# Minibinder swaps against a Rotaria PB1 domain-containing protein

Target sequence: MVLFDLMMLSLLEVKSKFGAEFRRFELDRKNPIKFDDFHKLIEDLHGLQNIAFHITYLDKDGELLSINNDTIIEHMLRVYSGLLRIFVQRKGKEIVCQLDRETD

Starting binder, 67 residues: PLVLVRIELLMARKDDDDDDDDGRQSYEVALRLSFAGGFTVVLYFQVTAKSEREAERIAFRRARRIQ

Computed backbone of the complex, before any changes:
């Protein structure tokens, strides 16, 4: 095993999408970021200060799963080795294509 | 809260598929950001600039605005 491969295993590459905007970054697996810090990082990267938003990632089975706590972050840092795609969506701006949401 | 401690330039390069039609070129700049909580992140910036040095300055300016 070459040192280059070991360095790649210590980082998780992430591509974050907000609308048409993309941000690419890498997270350290050895010092896992906490969710509150991750949420603030995404906020700063996409300029979403004072805007409610939620974050999902595309898992290995093609399902969109929420990133909303430290446990999910630790899981994704542990089990994903390639590019992780995350999606950022402003709350309250979603297209309401269904009958209703839980608020009305 | 995020407290940025250090920004390190890792790489800056011209995009190979870019066209030099007016002296502006696309650059990719990678910076490592270190935070007081001890975690680091590597950010990739796509920057249109007239030189690599200008692209680096733009990327540093953008990174310093992360709070």
């Amino acid at each position: 095993m070459v040192l280059f491969d070991l360095m790649m295993l210590s980082l998780l590459e992430v591509k974050s999408k907000f609308g048409a905007e993309f941000r690419r970054f890498e997270l350290d697996r050895k010092n896992p970021i906490k969710f509150d810090d991750f949420h603030k990082l995404i906020e700063d990267l996409h300029g979403l200060q004072n805007i409610a938003f939620h974050i999902t990632y595309l898992d290995k089975d093609g399902e969109l799963l929420s990133i909303n706590n430290d446990t999910i972050i630790e899981h994704m840092l542990r089990v994903y080795s390639g590019l992780l795609r995350i999606f950022v969506q402003r709350k309250g701006k979603e297209i309401v294509c269904q009958l209703d949401r839980e608020t009305d | 809260p995020l407290v940025l401690v250090r920004i390190e330039l890792l790489m800056a390069r011209k995009d190979d598929d870019d066209d030099d039609d007016d002296g502006r070129q696309s650059y990719e700049v990678a910076l490592r950001l270190s935070f007081a909580g001890g975690f680091t992140v590597v950010l990739y910036f796509q920057v249109t600039a007239k030189s690599e040095r200008e692209a680096e300055r733009i990327a540093f300016r953008r990174a310093r605005r992360i709070q």

The site on this PB1 domain-containing protein from Rotaria combined a strand, including Arg24, Phe25 and Glu26, with loop residue Ile33 and helical residues Asp37, Lys40, Leu41, Asp44 and Leu45. The starting binder paired its third strand with the target strand through backbone hydrogen bonds, while residues near both ends of its chain rested on the helical surface.

All structures and binding effects here were computed, and however plausible, none was measured. Each round was built on the working design, the best so far, and every swap refers to a binder residue.

## 1. V42I

The V42I variant was predicted to bind more weakly than the working design, here the starting binder. Val42, in the third strand, had packed against target Glu26 and hydrogen-bonded to it backbone to backbone. Isoleucine adds only a methylene group, yet the variant had no reliable placement, leaving the loss unexplained. Val42 stayed.

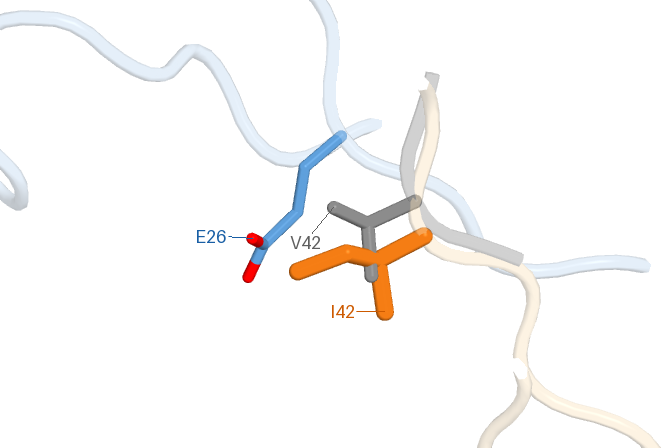
V42I near target Glu26, with the old side chain gray, the new one orange and target residues blue. Only one of the repeated predictions is pictured each time, with dashes for its possible hydrogen bonds; the description keeps to bonds found in a majority of the models.

## 2. E28K

Computed against the working design, E28K was negative for binding. Glu28, in the binder's second strand, had formed a salt bridge with target Arg24. The lysine variant could not be positioned with confidence, but the reversed charge probably turned attraction into repulsion. The swap was dropped.

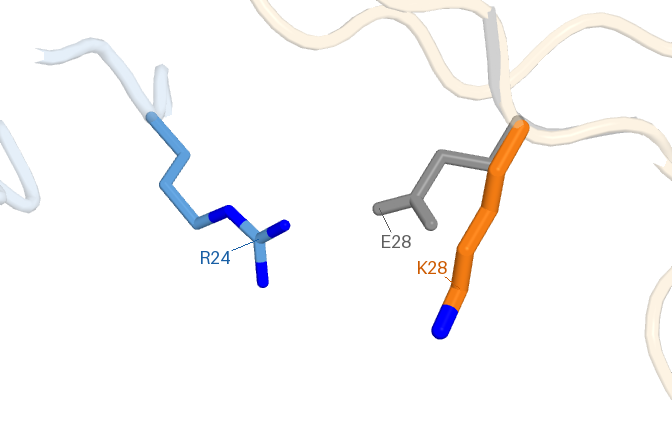
E28K near target Arg24, with the variant laid onto the earlier design's pose.

## 3. Y44H

The change was Y44H, and the binder's predicted hold on the target tightened. Tyr44, in the third strand, had packed on target Arg24 and Glu26 and hydrogen-bonded to Glu26. Histidine retained only the backbone pairing with Arg24. A smaller polar ring might suit these charged neighbours, though the contacts did not account for the gain. His44 was carried forward.

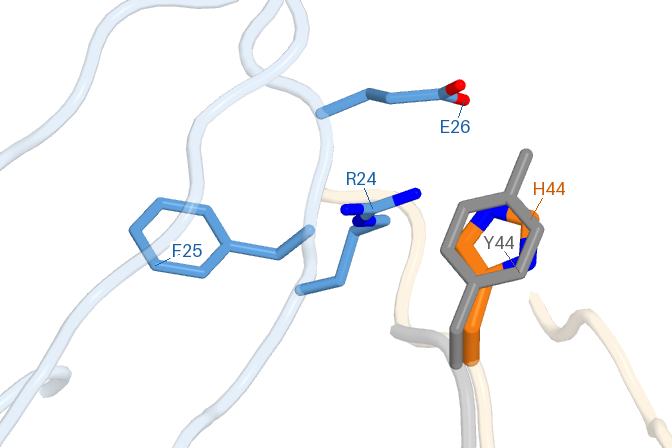
Y44H with target Arg24, Phe25 and Glu26.

## 4. L43V

Next to the working design, the L43V variant was expected to bind more tightly. Leu43, also in the third strand, had lain against target Phe25 and Leu45, whereas valine reached only Leu45. Valine's compact, beta-branched side chain favors strands and may have let the paired backbones settle more comfortably. Val43 was kept.

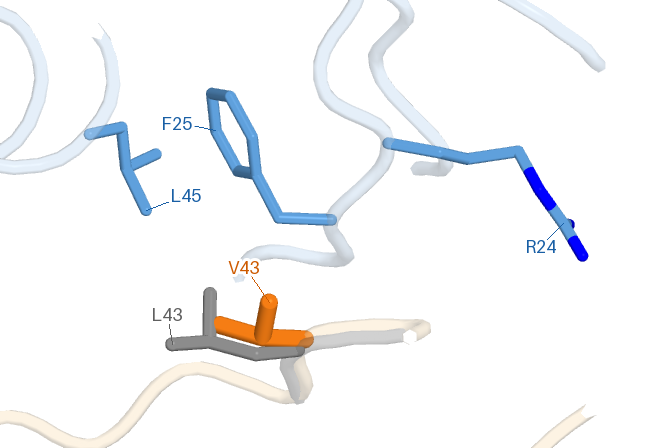
L43V with target Arg24, Phe25 and Leu45.

## 5. L2K and I66V

The computed outcome of L2K with I66V was negative for binding. Leu2, in the binder's opening loop, had covered target Asp37, Lys40 and Leu41, but lysine touched only Asp37. In the binder's helix, Val66 packed on target Asp44 as isoleucine had. Lost nonpolar cover at position 2 was a plausible cause, though the swaps were not separated. Neither was kept.

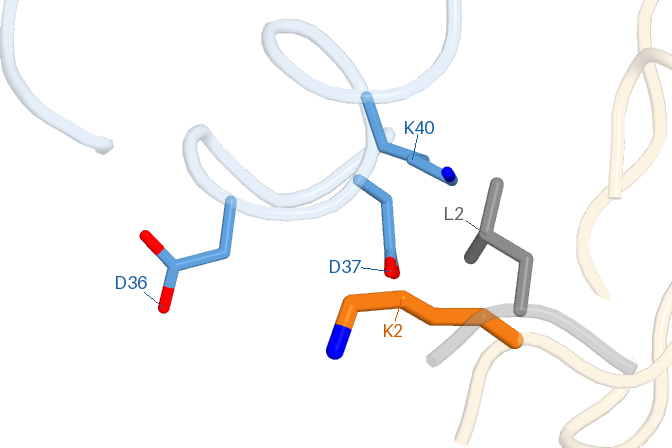
L2K with target Asp36, Asp37 and Lys40, the old binder laid onto the new pose.

## 6. E28D and A30P

Changing E28D and A30P together gave a tighter predicted hold. Asp28 preserved the salt bridge to target Arg24 with a shorter side chain. Position 30, in the same strand, made no lasting target contact as alanine or proline. A less mobile acid or a stiffer backbone could have helped, but neither swap could be credited alone. Both entered the working design.

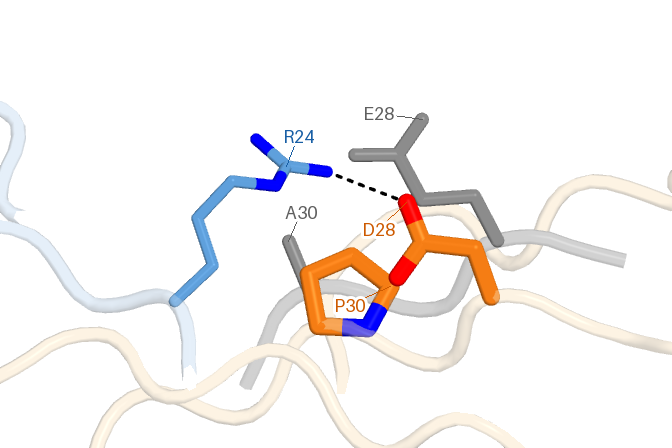
E28D and A30P, shown with target Arg24.

## 7. V41F

The V41F variant was predicted to bind far more weakly than the working design. Val41, in the third strand, had by now nestled among target Phe25, Leu27 and Leu41. With phenylalanine, no trustworthy complex emerged. The ring was probably too bulky for this hydrophobic patch, so close to the paired backbones. Val41 stayed.

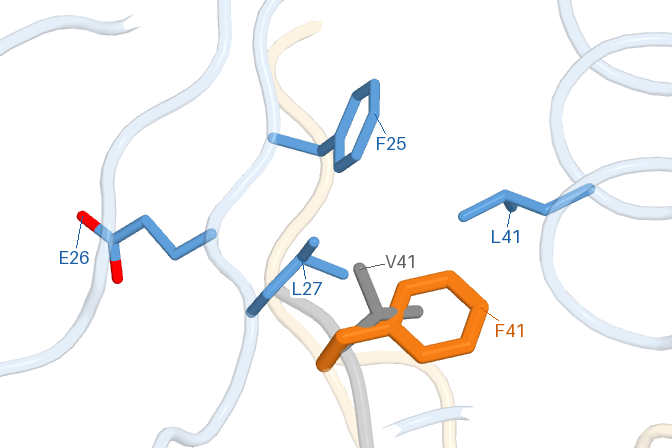
V41F with target Phe25, Glu26, Leu27 and Leu41.

## 8. V43W

In the computed comparison, V43W was strongly negative for binding. Val43 had packed on target Leu45, while the tryptophan variant had no dependable binding position. Valine had already outperformed leucine here, so the results together suggested little room for a large side chain. The swap was discarded.

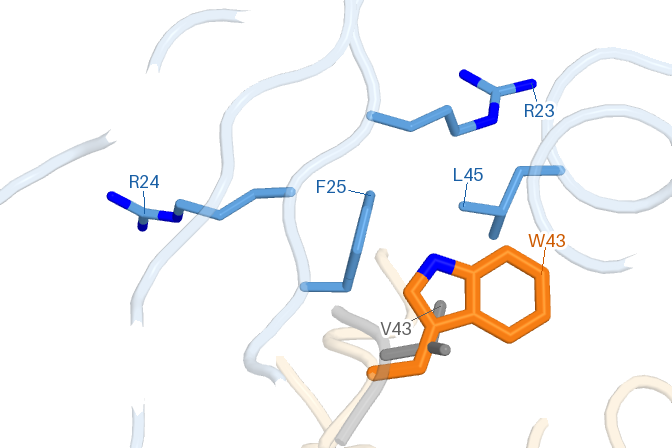
V43W with target Arg23, Arg24, Phe25 and Leu45.

## 9. L33I and V42I

The changes were L33I and V42I, and the modelled hold loosened. Position 33, in the second strand, had no regular target contact before or after, and Ile42 maintained the backbone bond to target Glu26. Binder Gly38 even gained a backbone hydrogen bond to target Asn31. These contacts did not explain the decline, and both swaps were dropped.

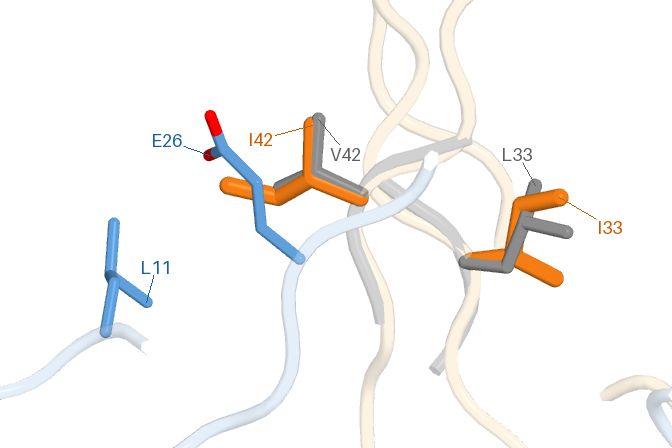
V42I and L33I, shown with target Leu11 and Glu26.

## 10. L2G and I66N

Against the working design, the variant with L2G and I66N was expected to bind more weakly. Gly2 traded leucine's packing on target Asp37, Lys40 and Leu41 for a backbone hydrogen bond to Asp37. Asn66 still packed on target Asp44 and added a hydrogen bond to its backbone, while binder Gln67 lost its own bond to that residue. The new polar contacts may have been poor compensation for the lost packing. Neither swap was retained.

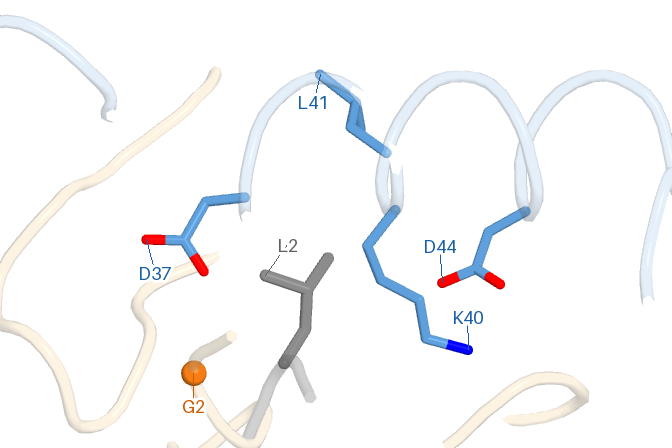
L2G with target Asp37, Lys40, Leu41 and Asp44.

## 11. F39L

The computed outcome of F39L was about flat for binding. Phe39, in the third strand, had rested on target Ile33 and Asp37, and leucine kept only Ile33. Hydrogen bonds appeared from the binder's Gly38 backbone to target Asn31 and from binder His44 to target Glu26. These may have offset the loss, or nonpolar contact with Ile33 may have sufficed. Phe39 stayed.

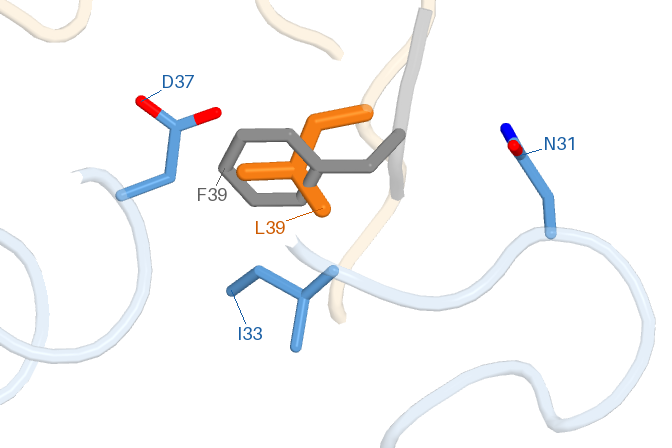
F39L with target Asn31, Ile33 and Asp37.

## 12. L2M and V41I

With L2M and V41I, the predicted hold became much looser. Met2 reached the same target residues as leucine. Ile41, however, kept only target Leu41, losing Phe25 and Leu27, and binder Val43 came away from target Leu45. This suggested that extra bulk at position 41 had unseated the strand, although methionine could have contributed. Both swaps were rejected.

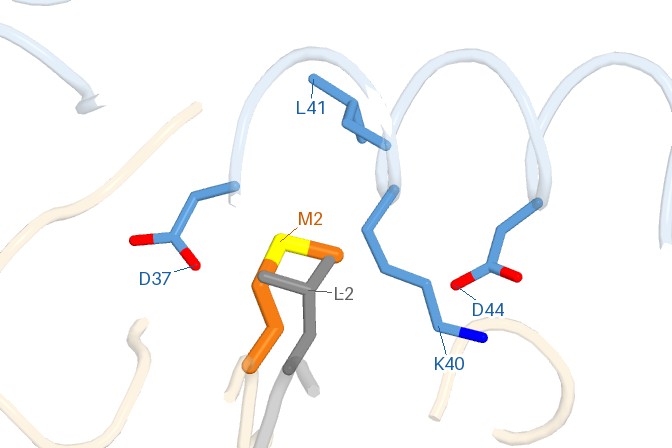
L2M with target Asp37, Lys40, Leu41 and Asp44.

## 13. L2Q and V41S

The variant carrying L2Q and V41S was predicted to bind far more weakly than the working design. Binder Leu2 and Val41 had both packed on target Leu41 and its surroundings, and the variant yielded no credible arrangement. Polar replacements probably left this greasy surface poorly covered, though each swap's share was unknown. Neither was kept.

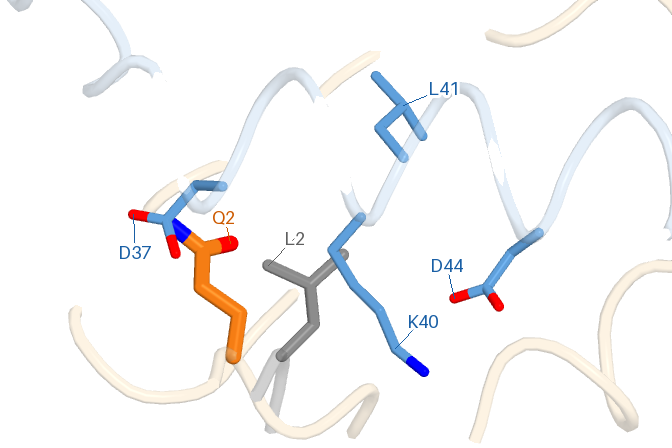
L2Q with target Asp37, Lys40, Leu41 and Asp44.

## 14. L2I and H44N

Computed together, L2I and H44N were strongly negative for binding. Leu2 had covered target Asp37, Lys40 and Leu41, and His44 by now packed on and hydrogen-bonded to target Arg24 alongside its backbone pairing. The variant's placement was too uncertain to show new contacts. Isoleucine's different branching, the loss of the histidine ring, or both might have been responsible. The working design stood.

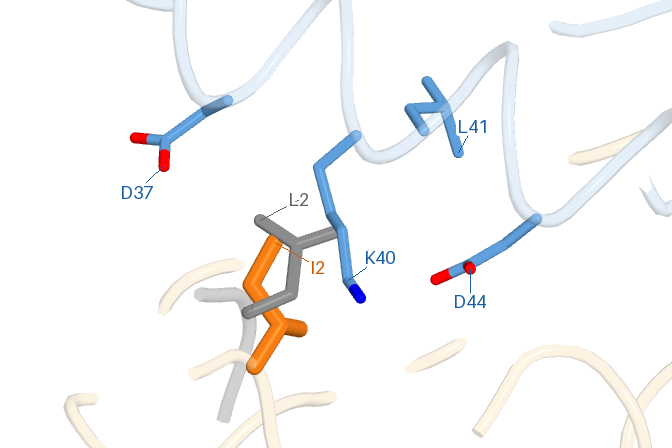
L2I with target Asp37, Lys40, Leu41 and Asp44.

## 15. G37Q and Q46E

The changes were G37Q and Q46E, and the expected hold tightened. Gly37, in a binder loop, had made no persistent contact, whereas glutamine packed on target Asp37. Position 46, in the third strand, had no stable target partner either way. Binder Gly38 and His44 gained hydrogen bonds to target Asn31 and Glu26 respectively, while binder Gln67 lost its bond to target Asp44.

The same gains had appeared with F39L without a net benefit, so the new glutamine contact may have mattered, but it was never tested alone. Both swaps were carried forward.

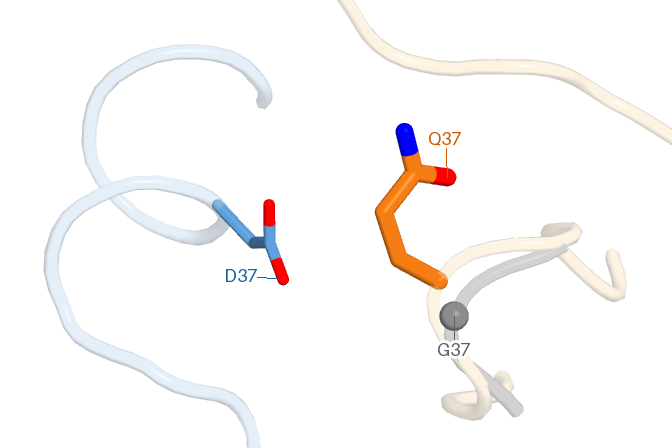
G37Q with target Asp37.

## 16. V42I and Q67N

The variant with V42I and Q67N was predicted to bind about as well as the working design. Ile42 preserved the backbone bond to target Glu26, and terminal residue 67 only grazed target Asp44 as either glutamine or asparagine. The contacts were essentially unchanged, and neither swap was adopted.

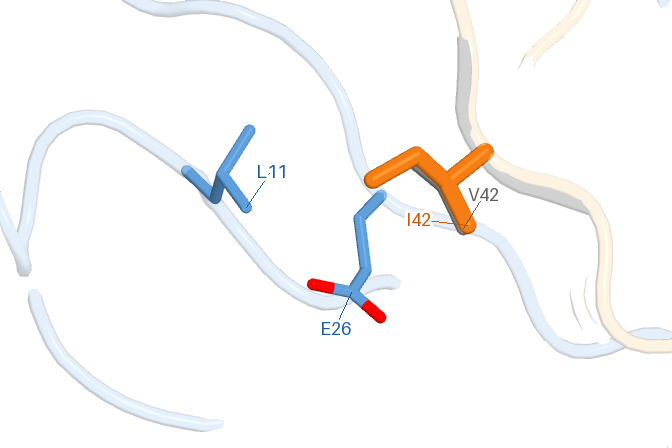
V42I, made alongside Q67N, with target Leu11 and Glu26.

## 17. V42I

On its own, V42I was computed to be roughly flat for binding. The backbone bond to target Glu26 persisted, and binder Gln67 regained its backbone bond to target Asp44. Since the same swap had scored worse in round 1, its effect apparently depended on the surrounding sequence. Val42 stayed.

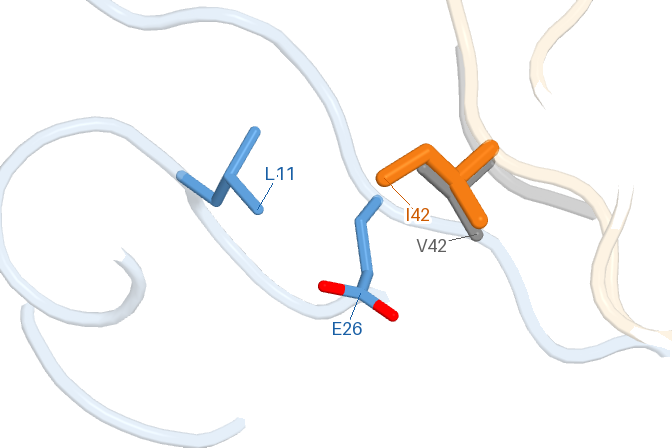
V42I with target Leu11 and Glu26.

## The resulting binder

The best design came from round 15 and carried E28D, A30P, G37Q, L43V, Y44H and Q46E. It was predicted to bind far better than the starting binder, with a confidently modelled interface.

Final sequence: PLVLVRIELLMARKDDDDDDDDGRQSYDVPLRLSFAQGFTVVVHFEVTAKSEREAERIAFRRARRIQ

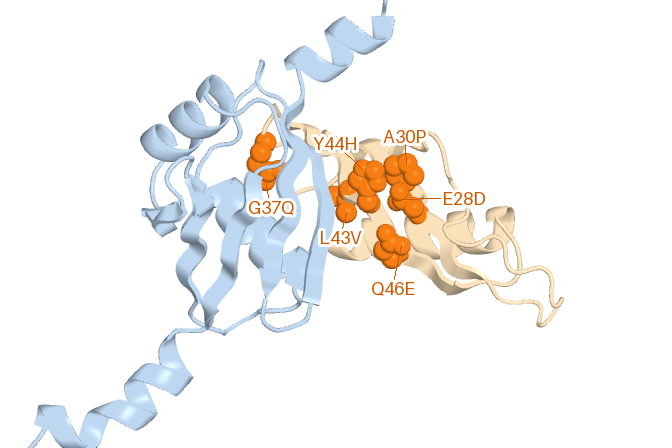
The whole final complex, with the target pale blue, the binder pale orange and side chains that differ from the start as orange spheres.

## What the predictions favored

The predictions favored a binder strand paired through positions 42 and 44 with the backbone of target Glu26 and Arg24. Small hydrophobic side chains suited the positions between and beside them: Val41 on target Phe25 and Leu41, and Val43 on target Leu45. Histidine was preferred to tyrosine at 44, and isoleucine never improved on valine at 42.

Around that strand, the models favored an acid at binder position 28 facing target Arg24, and either phenylalanine or leucine at 39 against target Ile33. Binder Gln37 met target Asp37, and binder Ile66 finished against target Leu45. Leucine remained the best-supported choice at position 2, covering target Asp37, Lys40 and Leu41, although every replacement there came with another swap.

The clearest things to avoid for predicted binding were aromatic bulk at binder positions 41 and 43 and a positive charge at 28. Paired swaps also cautioned against isoleucine or serine at 41 and asparagine at 44.